Scientist: The target is the ribonuclease P protein component from Alphaproteobacteria: MASDPECHQMVEKKYLTIEGKKEEKPCLPSKLNILKKRSDFLNLRKNCLSVKGSSVIINFSKKKGNTRFGITVSKKIGNAVKRNYVKRVIRAVVRNNWKKLEKDIELEIIPKKGFIDLDFKFINDDFNNILKKMNL

The starting nanobody, numbered sequentially, is: QVQLQESGGGLVQPGGSLRLSCAASGFTFGNADLRWYRQAPGEEREFVAFISASGGLTNYADSVKGRFTISRDNGKNTLYLQMNSLKPEDTAVYFCVADPGYSPYSWGQGTQVTVSS

This is the structural model for those sequences.
Amino acid sequence: MASDPECHQMVEKKYLTIEGKKEEKPCLPSKLNILKKRSDFLNLRKNCLSVKGSSVIINFSKKKGNTRFGITVSKKIGNAVKRNYVKRVIRAVVRNNWKKLEKDIELEIIPKKGFIDLDFKFINDDFNNILKKMNL
Amino acid sequence: QVQLQESGGGLVQPGGSLRLSCAASGFTFGNADLRWYRQAPGEEREFVAFISASGGLTNYADSVKGRFTISRDNGKNTLYLQMNSLKPEDTAVYFCVADPGYSPYSWGQGTQVTVSS
């Protein structure tokens, strides 16, 4: 599957990070990199490894091919507005680190309660610490 | 069984300093991420600061960055908040919060901080 040239976008309004990116990354995840079906999440959970960070829990497994990721946000996080905001932040963190995740992984990202209180830089740093524990 | 007891609150002049402590028991302290929240009268609880279990990651609300420092002593099972350059808007009840891997969070009873002009 080809990576789309739709690299880079401004995150809007009060939920945007203003951290500048020094350098453009060549590719970002596309729709083909998204876990969508309930069966895909269930299959991942059967034989995944789990890494607990301070902001998120990541369930993952090695799977040949293009990486797919899914985001599972509990209703305990908040209302629909808050849950959608959390998904957008996580997508931005995934995009920011996509080169490390580009191939051979399936992952489910589960934000912990209190995620919304943490800033983007912290969540990104936490995510990178988790990637190191995954040997990425 | 989780117990969190805050102390060190009080009345202080603007520009002054206080150090809050939170003594913890009933869980494995060194495995828990810890937080401070605060609540002013008639307002919702507000995030103040976060520290990871190892102490290697910290995060602060914008309103307190540069003035407050969160720290922990895993040998004494104690969380701290050093508050410098206090302002009247820092007046609130301050809560120690533990995330020992359970949901929901475990909360202390709070300690009052009053910054009087």
């Amino acid at each position: 599957m080809a990576s789309d040239p739709e690299c880079h976008q401004m995150v809007e309004k009060k939920y945007l990070t203003i951290e500048g990116k020094k350098e453009e990354k060549p590719c970002l995840p596309s729709k083909l990199n998204i876990l969508k079906k309930r069966s895909d999440f269930l299959n991942l959970r059967k034989n995944c490894l789990s890494v607990k960070g301070s902001s998120v829990i990541i369930n993952f497994s090695k799977k040949k091919g293009n990486t797919r990721f899914g985001i599972t946000v509990s209703k305990k996080i908040g209302n629909a507005v808050k849950r959608n905001y959390v998904k957008r932040v996580i997508r931005a963190v995934v995009r920011n680190n996509w080169k490390k995740l580009e191939k051979d992984i399936e992952l489910e990202i589960i934000p912990k309660k209190g995620f919304i209180d943490l800033d983007f830089k912290f969540i990104n740093d936490d995510f990178n610490n988790i990637l190191k524990k995954m040997n990425l | 069984q989780v117990q969190l007891q805050e102390s060190g609150g009080g009345l202080v002049q603007p520009g002054g300093s206080l150090r809050l402590s939170c003594a913890a028991s009933g869980f494995t302290f060194g495995n828990a991420d810890l937080r401070w929240y605060r609540q002013a009268p008639g307002e919702e609880r507000e995030f103040v600061a976060f520290i990871s279990a190892s102490g290697g990651l910290t995060n602060y609300a914008d309103s307190v960055k540069g003035r407050f420092t969160i720290s922990r002593d895993n040998g004494k099972n104690t969380l701290y908040l050093q508050m410098n350059s206090l302002k009247p808007e820092d007046t609130a009840v301050y809560f120690c919060v533990a995330d020992p891997g359970y949901s929901p969070y475990s909360w202390g009873q709070g300690t009052q901080v009053t910054v009087s002009s």

Colleague: All structures and binding outcomes here are computed predictions, not assay results.

Scientist: Y to I at position 102 and P to D at 104, in CDR3: keep or toss?

Colleague: Keep; predicted binding improves, making this the running best. Y102 had no steady contact, while I102 grazes target K52. P104 only brushed target K113, whereas D104 forms a salt bridge with target K76. That charge pairing may explain the gain, though the mutations come together.

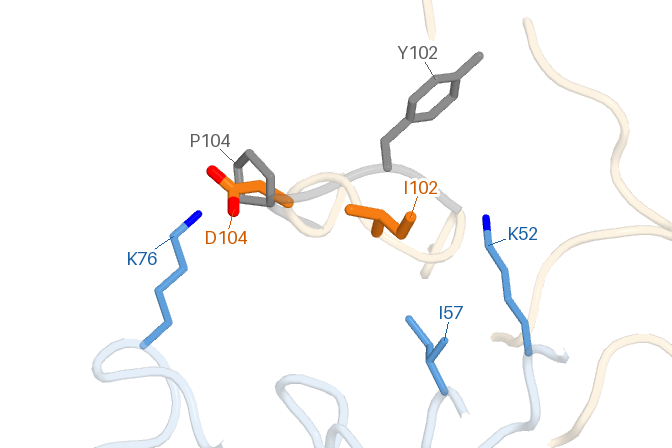
Y to I at 102 and P to D at 104 near target K52, I57 and K76, with old side chains gray, new ones orange and target residues blue. In every panel, a dashed line is a polar contact in that particular model; the text follows the consensus of the predictions, so the two can differ.

Scientist: What's your verdict on R to S at position 35 in CDR1, with N to S at 59 in CDR2?

Colleague: A major predicted hindrance, with no reliable pose. R35 formed a salt bridge with target D117 and a hydrogen bond to the G114 backbone. N59 hydrogen-bonded to target D119 and lay against L118 and F122. Short, neutral serines probably cannot replace those interactions.

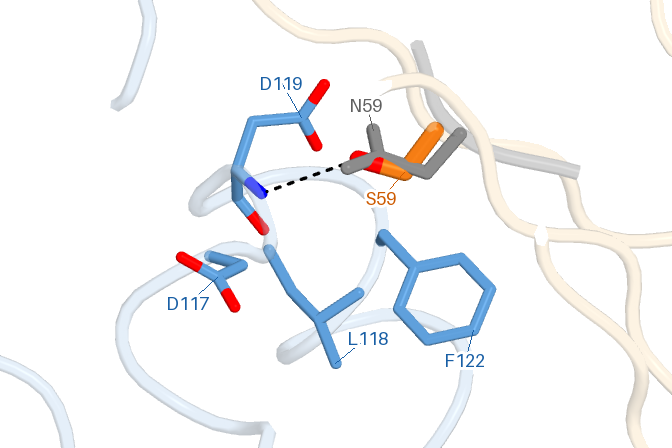
N to S at 59, with target D117, L118, D119 and F122.

Scientist: Evaluate R to T at position 35 with L to V at 57, in CDR2.

Colleague: A far worse binder, as modelled, with no dependable pose. Binder L57 rested against target F122 and D126, and valine has less reach. Losing arginine's charge beside target D117 is the suspect shared with the previous variant.

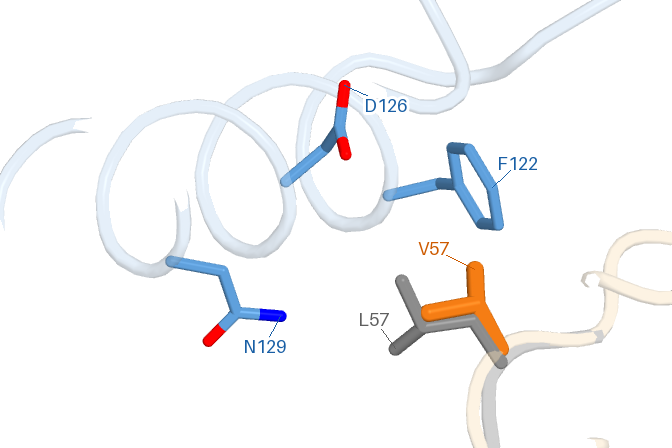
L to V at 57, overlaid on the earlier pose near target F122, D126 and N129.

Scientist: Do S to Y at position 103 and Y to M at 105 weaken binding?

Colleague: No, they strengthen predicted binding and join the running best. S103 had no steady contact, but Y103's broad ring lies against target S74, K76 and I77. Position 105 trades a hydrogen bond to the target's G114 backbone for packing against K113. Binder I102 now meets target I57 and K112, and forms a backbone hydrogen bond with K113. This apparently outweighs losing binder D33's hydrogen bond to target S54 and binder D99's salt bridge to K112.

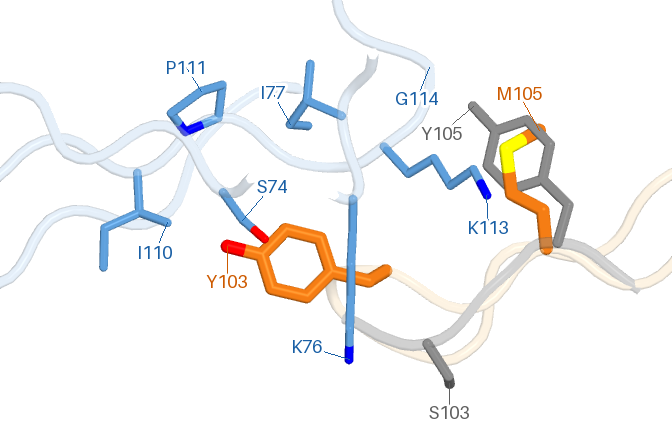
S to Y at 103 and Y to M at 105, with target S74, K76, I77, K113 and G114.

Scientist: D to E at position 33 in CDR1, and P to Y at 100 in CDR3: keep or toss?

Colleague: Toss; predicted binding worsens. E33 preserves the salt bridge to target K112, and Y100 just skims target K52, as proline did. Binder L57 loses contact with target D126, but the contacts offer no clear explanation.

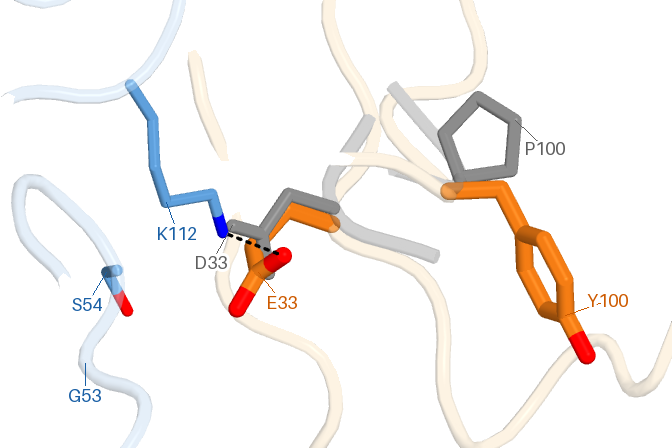
D to E at 33 and P to Y at 100, with target G53, S54 and K112.

Scientist: Are I to L at position 102 and Y to P at 103 a help or a hindrance?

Colleague: A hindrance, by prediction. Both positions lose all steady target contact, although binder D33 and D99 recover their earlier interactions. Proline removes the aromatic ring and constrains the backbone, which may dislodge its neighbor too.

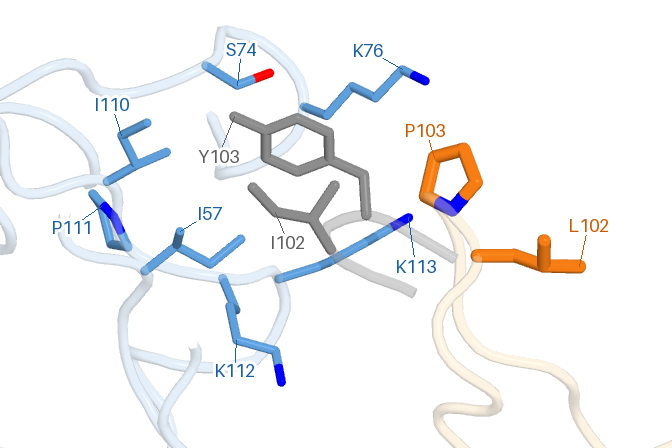
I to L at 102 and Y to P at 103, with target I57, S74, K76, K112 and K113.

Scientist: Evaluate L to F at position 57 with Y to M at 103.

Colleague: A worse predicted binder. F57 still touches target F122, exchanging D126 for N129. M103 holds none of tyrosine's contacts, and binder I102 slips off target K112. A flexible chain may be a poor substitute for the ring at 103.

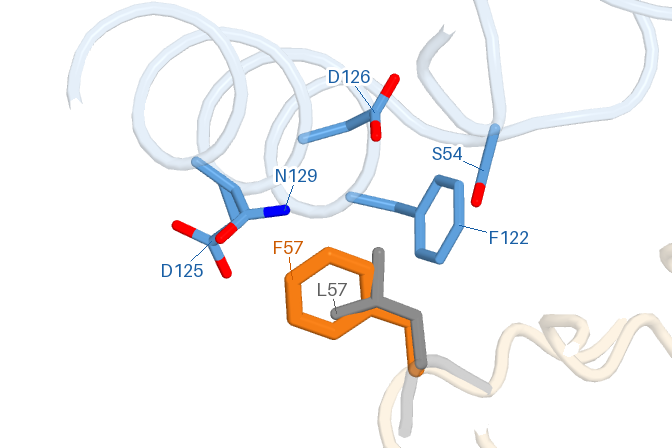
L to F at 57, with target F122, D126 and N129.

Scientist: Do F to Y at position 50, in CDR2, and I to H at 102 weaken binding?

Colleague: Yes, greatly, in the prediction. Y50 retains the packing against target S54, L118 and F122, adding a hydrogen bond to S54. H102 still meets target I57 and K112 but loses the backbone bond to K113, and binder L57 leaves target D126. Extra polarity may be costly on these largely nonpolar patches, though either mutation could be responsible.

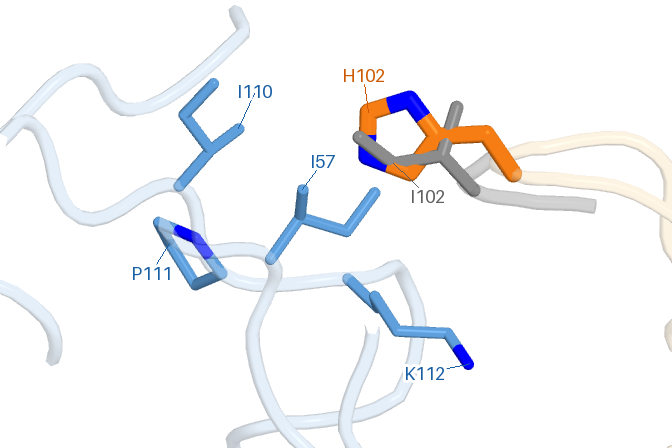
I to H at 102, with target I57, I110, P111 and K112.

Scientist: D to G at position 33 and F to N at 50: keep or toss?

Colleague: Toss; predicted binding falls sharply, and the pose is uncertain. Glycine removes the charge that paired with target K112, while asparagine removes the ring covering target L118 and F122. Either loss could matter.

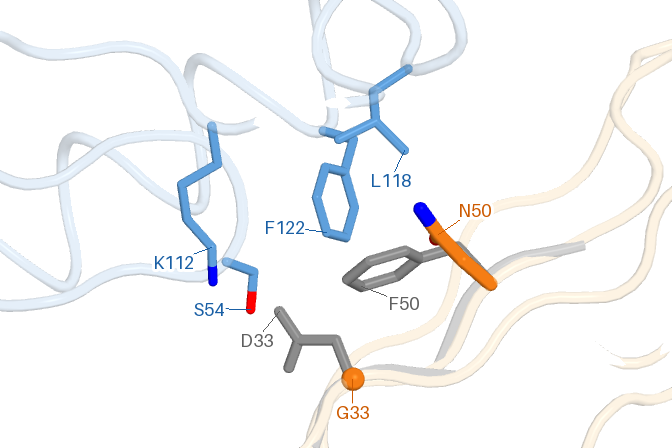
D to G at 33 and F to N at 50, overlaid on the earlier pose near target S54, K112, L118 and F122.

Scientist: Your verdict on F to E at position 50 with N to H at 59?

Colleague: A large predicted hindrance, with no trustworthy pose. Glutamate would put a charge against hydrophobic target L118 and F122, and histidine may not reproduce asparagine's hydrogen bonds to target D119.

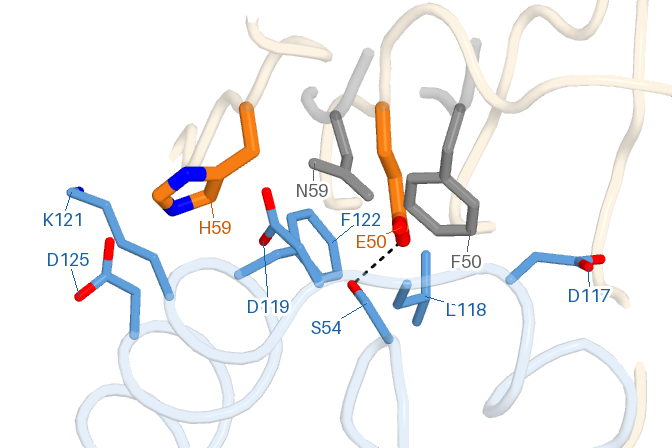
F to E at 50 and N to H at 59, with target S54, L118, D119 and F122.

Scientist: Evaluate T to R at position 58, in CDR2, with I to L at 102.

Colleague: About equivalent in predicted binding, so the running best stands. Like threonine, R58 only grazes target F122. L102 keeps isoleucine's contacts, including the backbone bond, and adds target I110. Leucine thus seems tolerated, pointing to proline at 103 as the earlier problem.

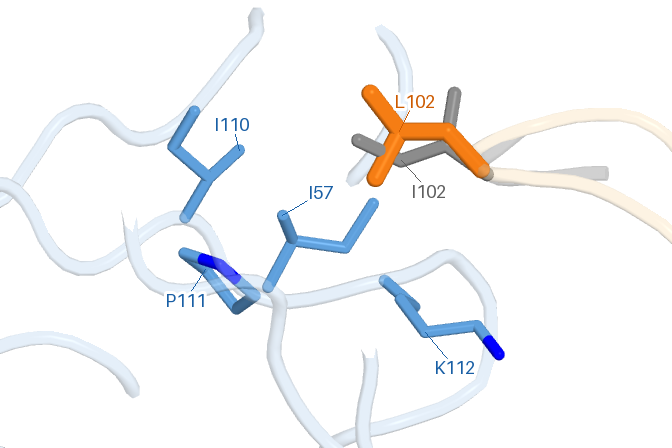
I to L at 102, with target I57, I110, P111 and K112.

Scientist: Do D to V at position 33 and I to P at 102 weaken binding?

Colleague: Yes, predicted binding is far weaker, with no convincing pose. Valine cannot form the salt bridge to target K112. Proline lacks an amide hydrogen and restricts the loop, possibly disrupting the backbone pairing with target K113.

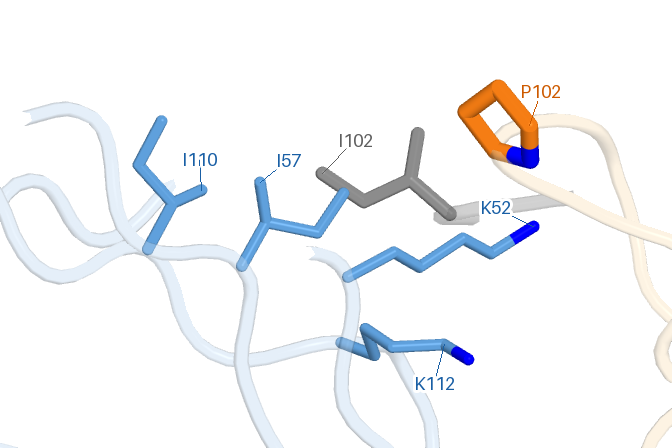
I to P at 102, overlaid on the earlier pose near target K52, I57, I110 and K112.

Scientist: L to S at position 57 and P to L at 100: keep or toss?

Colleague: Keep; predicted binding improves, giving a new running best. S57 retains target F122 but drops D126, and L100 has no steady contact where proline brushed target K52. The contacts don't explain the gain. Removing proline might relax CDR3, but tyrosine there came in a worse variant.

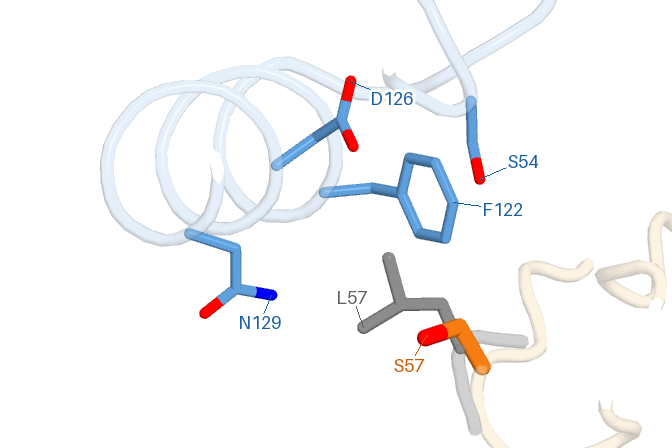
L to S at 57, with target S54, F122, D126 and N129.

Scientist: R to P at position 35 and I to Y at 102: help or hindrance?

Colleague: A severe predicted hindrance, leaving no reliable pose. Proline cannot supply arginine's bonds to target G114 and D117, and tyrosine may be too bulky to settle against target I57 and K112.

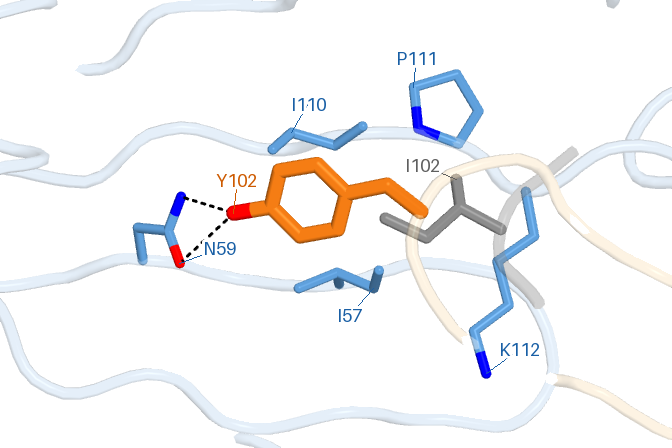
I to Y at 102, with target I57, I110, P111 and K112.

Scientist: Evaluate R to Q at position 35 with S to E at 57.

Colleague: A much worse predicted binder, its pose uncertain. Glutamine can hydrogen-bond but has no charge to offer target D117. Glutamate at 57, where serine touched target F122, might also be repelled by nearby D126.

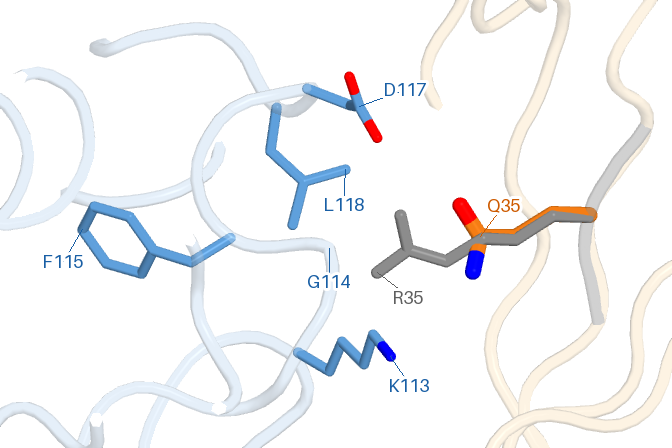
R to Q at 35, overlaid on the earlier pose near target K113, G114 and D117.

Scientist: Which design is best overall?

Colleague: The one carrying S57, L100, I102, Y103, D104 and M105. It is predicted to bind far better than the start, with a confidently modelled interface: QVQLQESGGGLVQPGGSLRLSCAASGFTFGNADLRWYRQAPGEEREFVAFISASGGSTNYADSVKGRFTISRDNGKNTLYLQMNSLKPEDTAVYFCVADLGIYDMSWGQGTQVTVSS

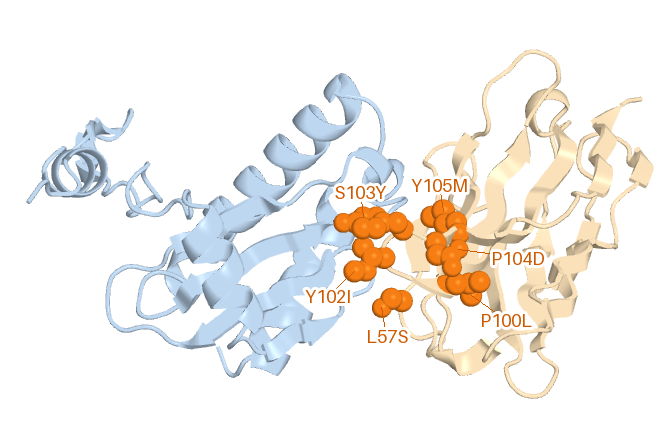
The final complex, with the target pale blue, the binder pale orange and changed side chains as orange spheres.

Scientist: So what does this target want from a binder?

Colleague: The predictions favor complementary charges: binder R35 against target D117, D33 against K112, and framework K65 against D119. They favor phenylalanine at 50 over target L118 and F122, asparagine at 59 bonding to D119, and framework Y37 and F47 beside D117. In CDR3, they favor isoleucine or leucine at 102 against target I57 and K112, with its backbone bonded to K113, tyrosine at 103 against S74, K76 and I77, and methionine at 105 against K113. A small serine suffices at 57.

Mutations always come in pairs here, so individual blame is inferred. Still, the predictions argue against replacing R35, removing the charge at 33, making 50 more polar, or putting proline at 102 or 103.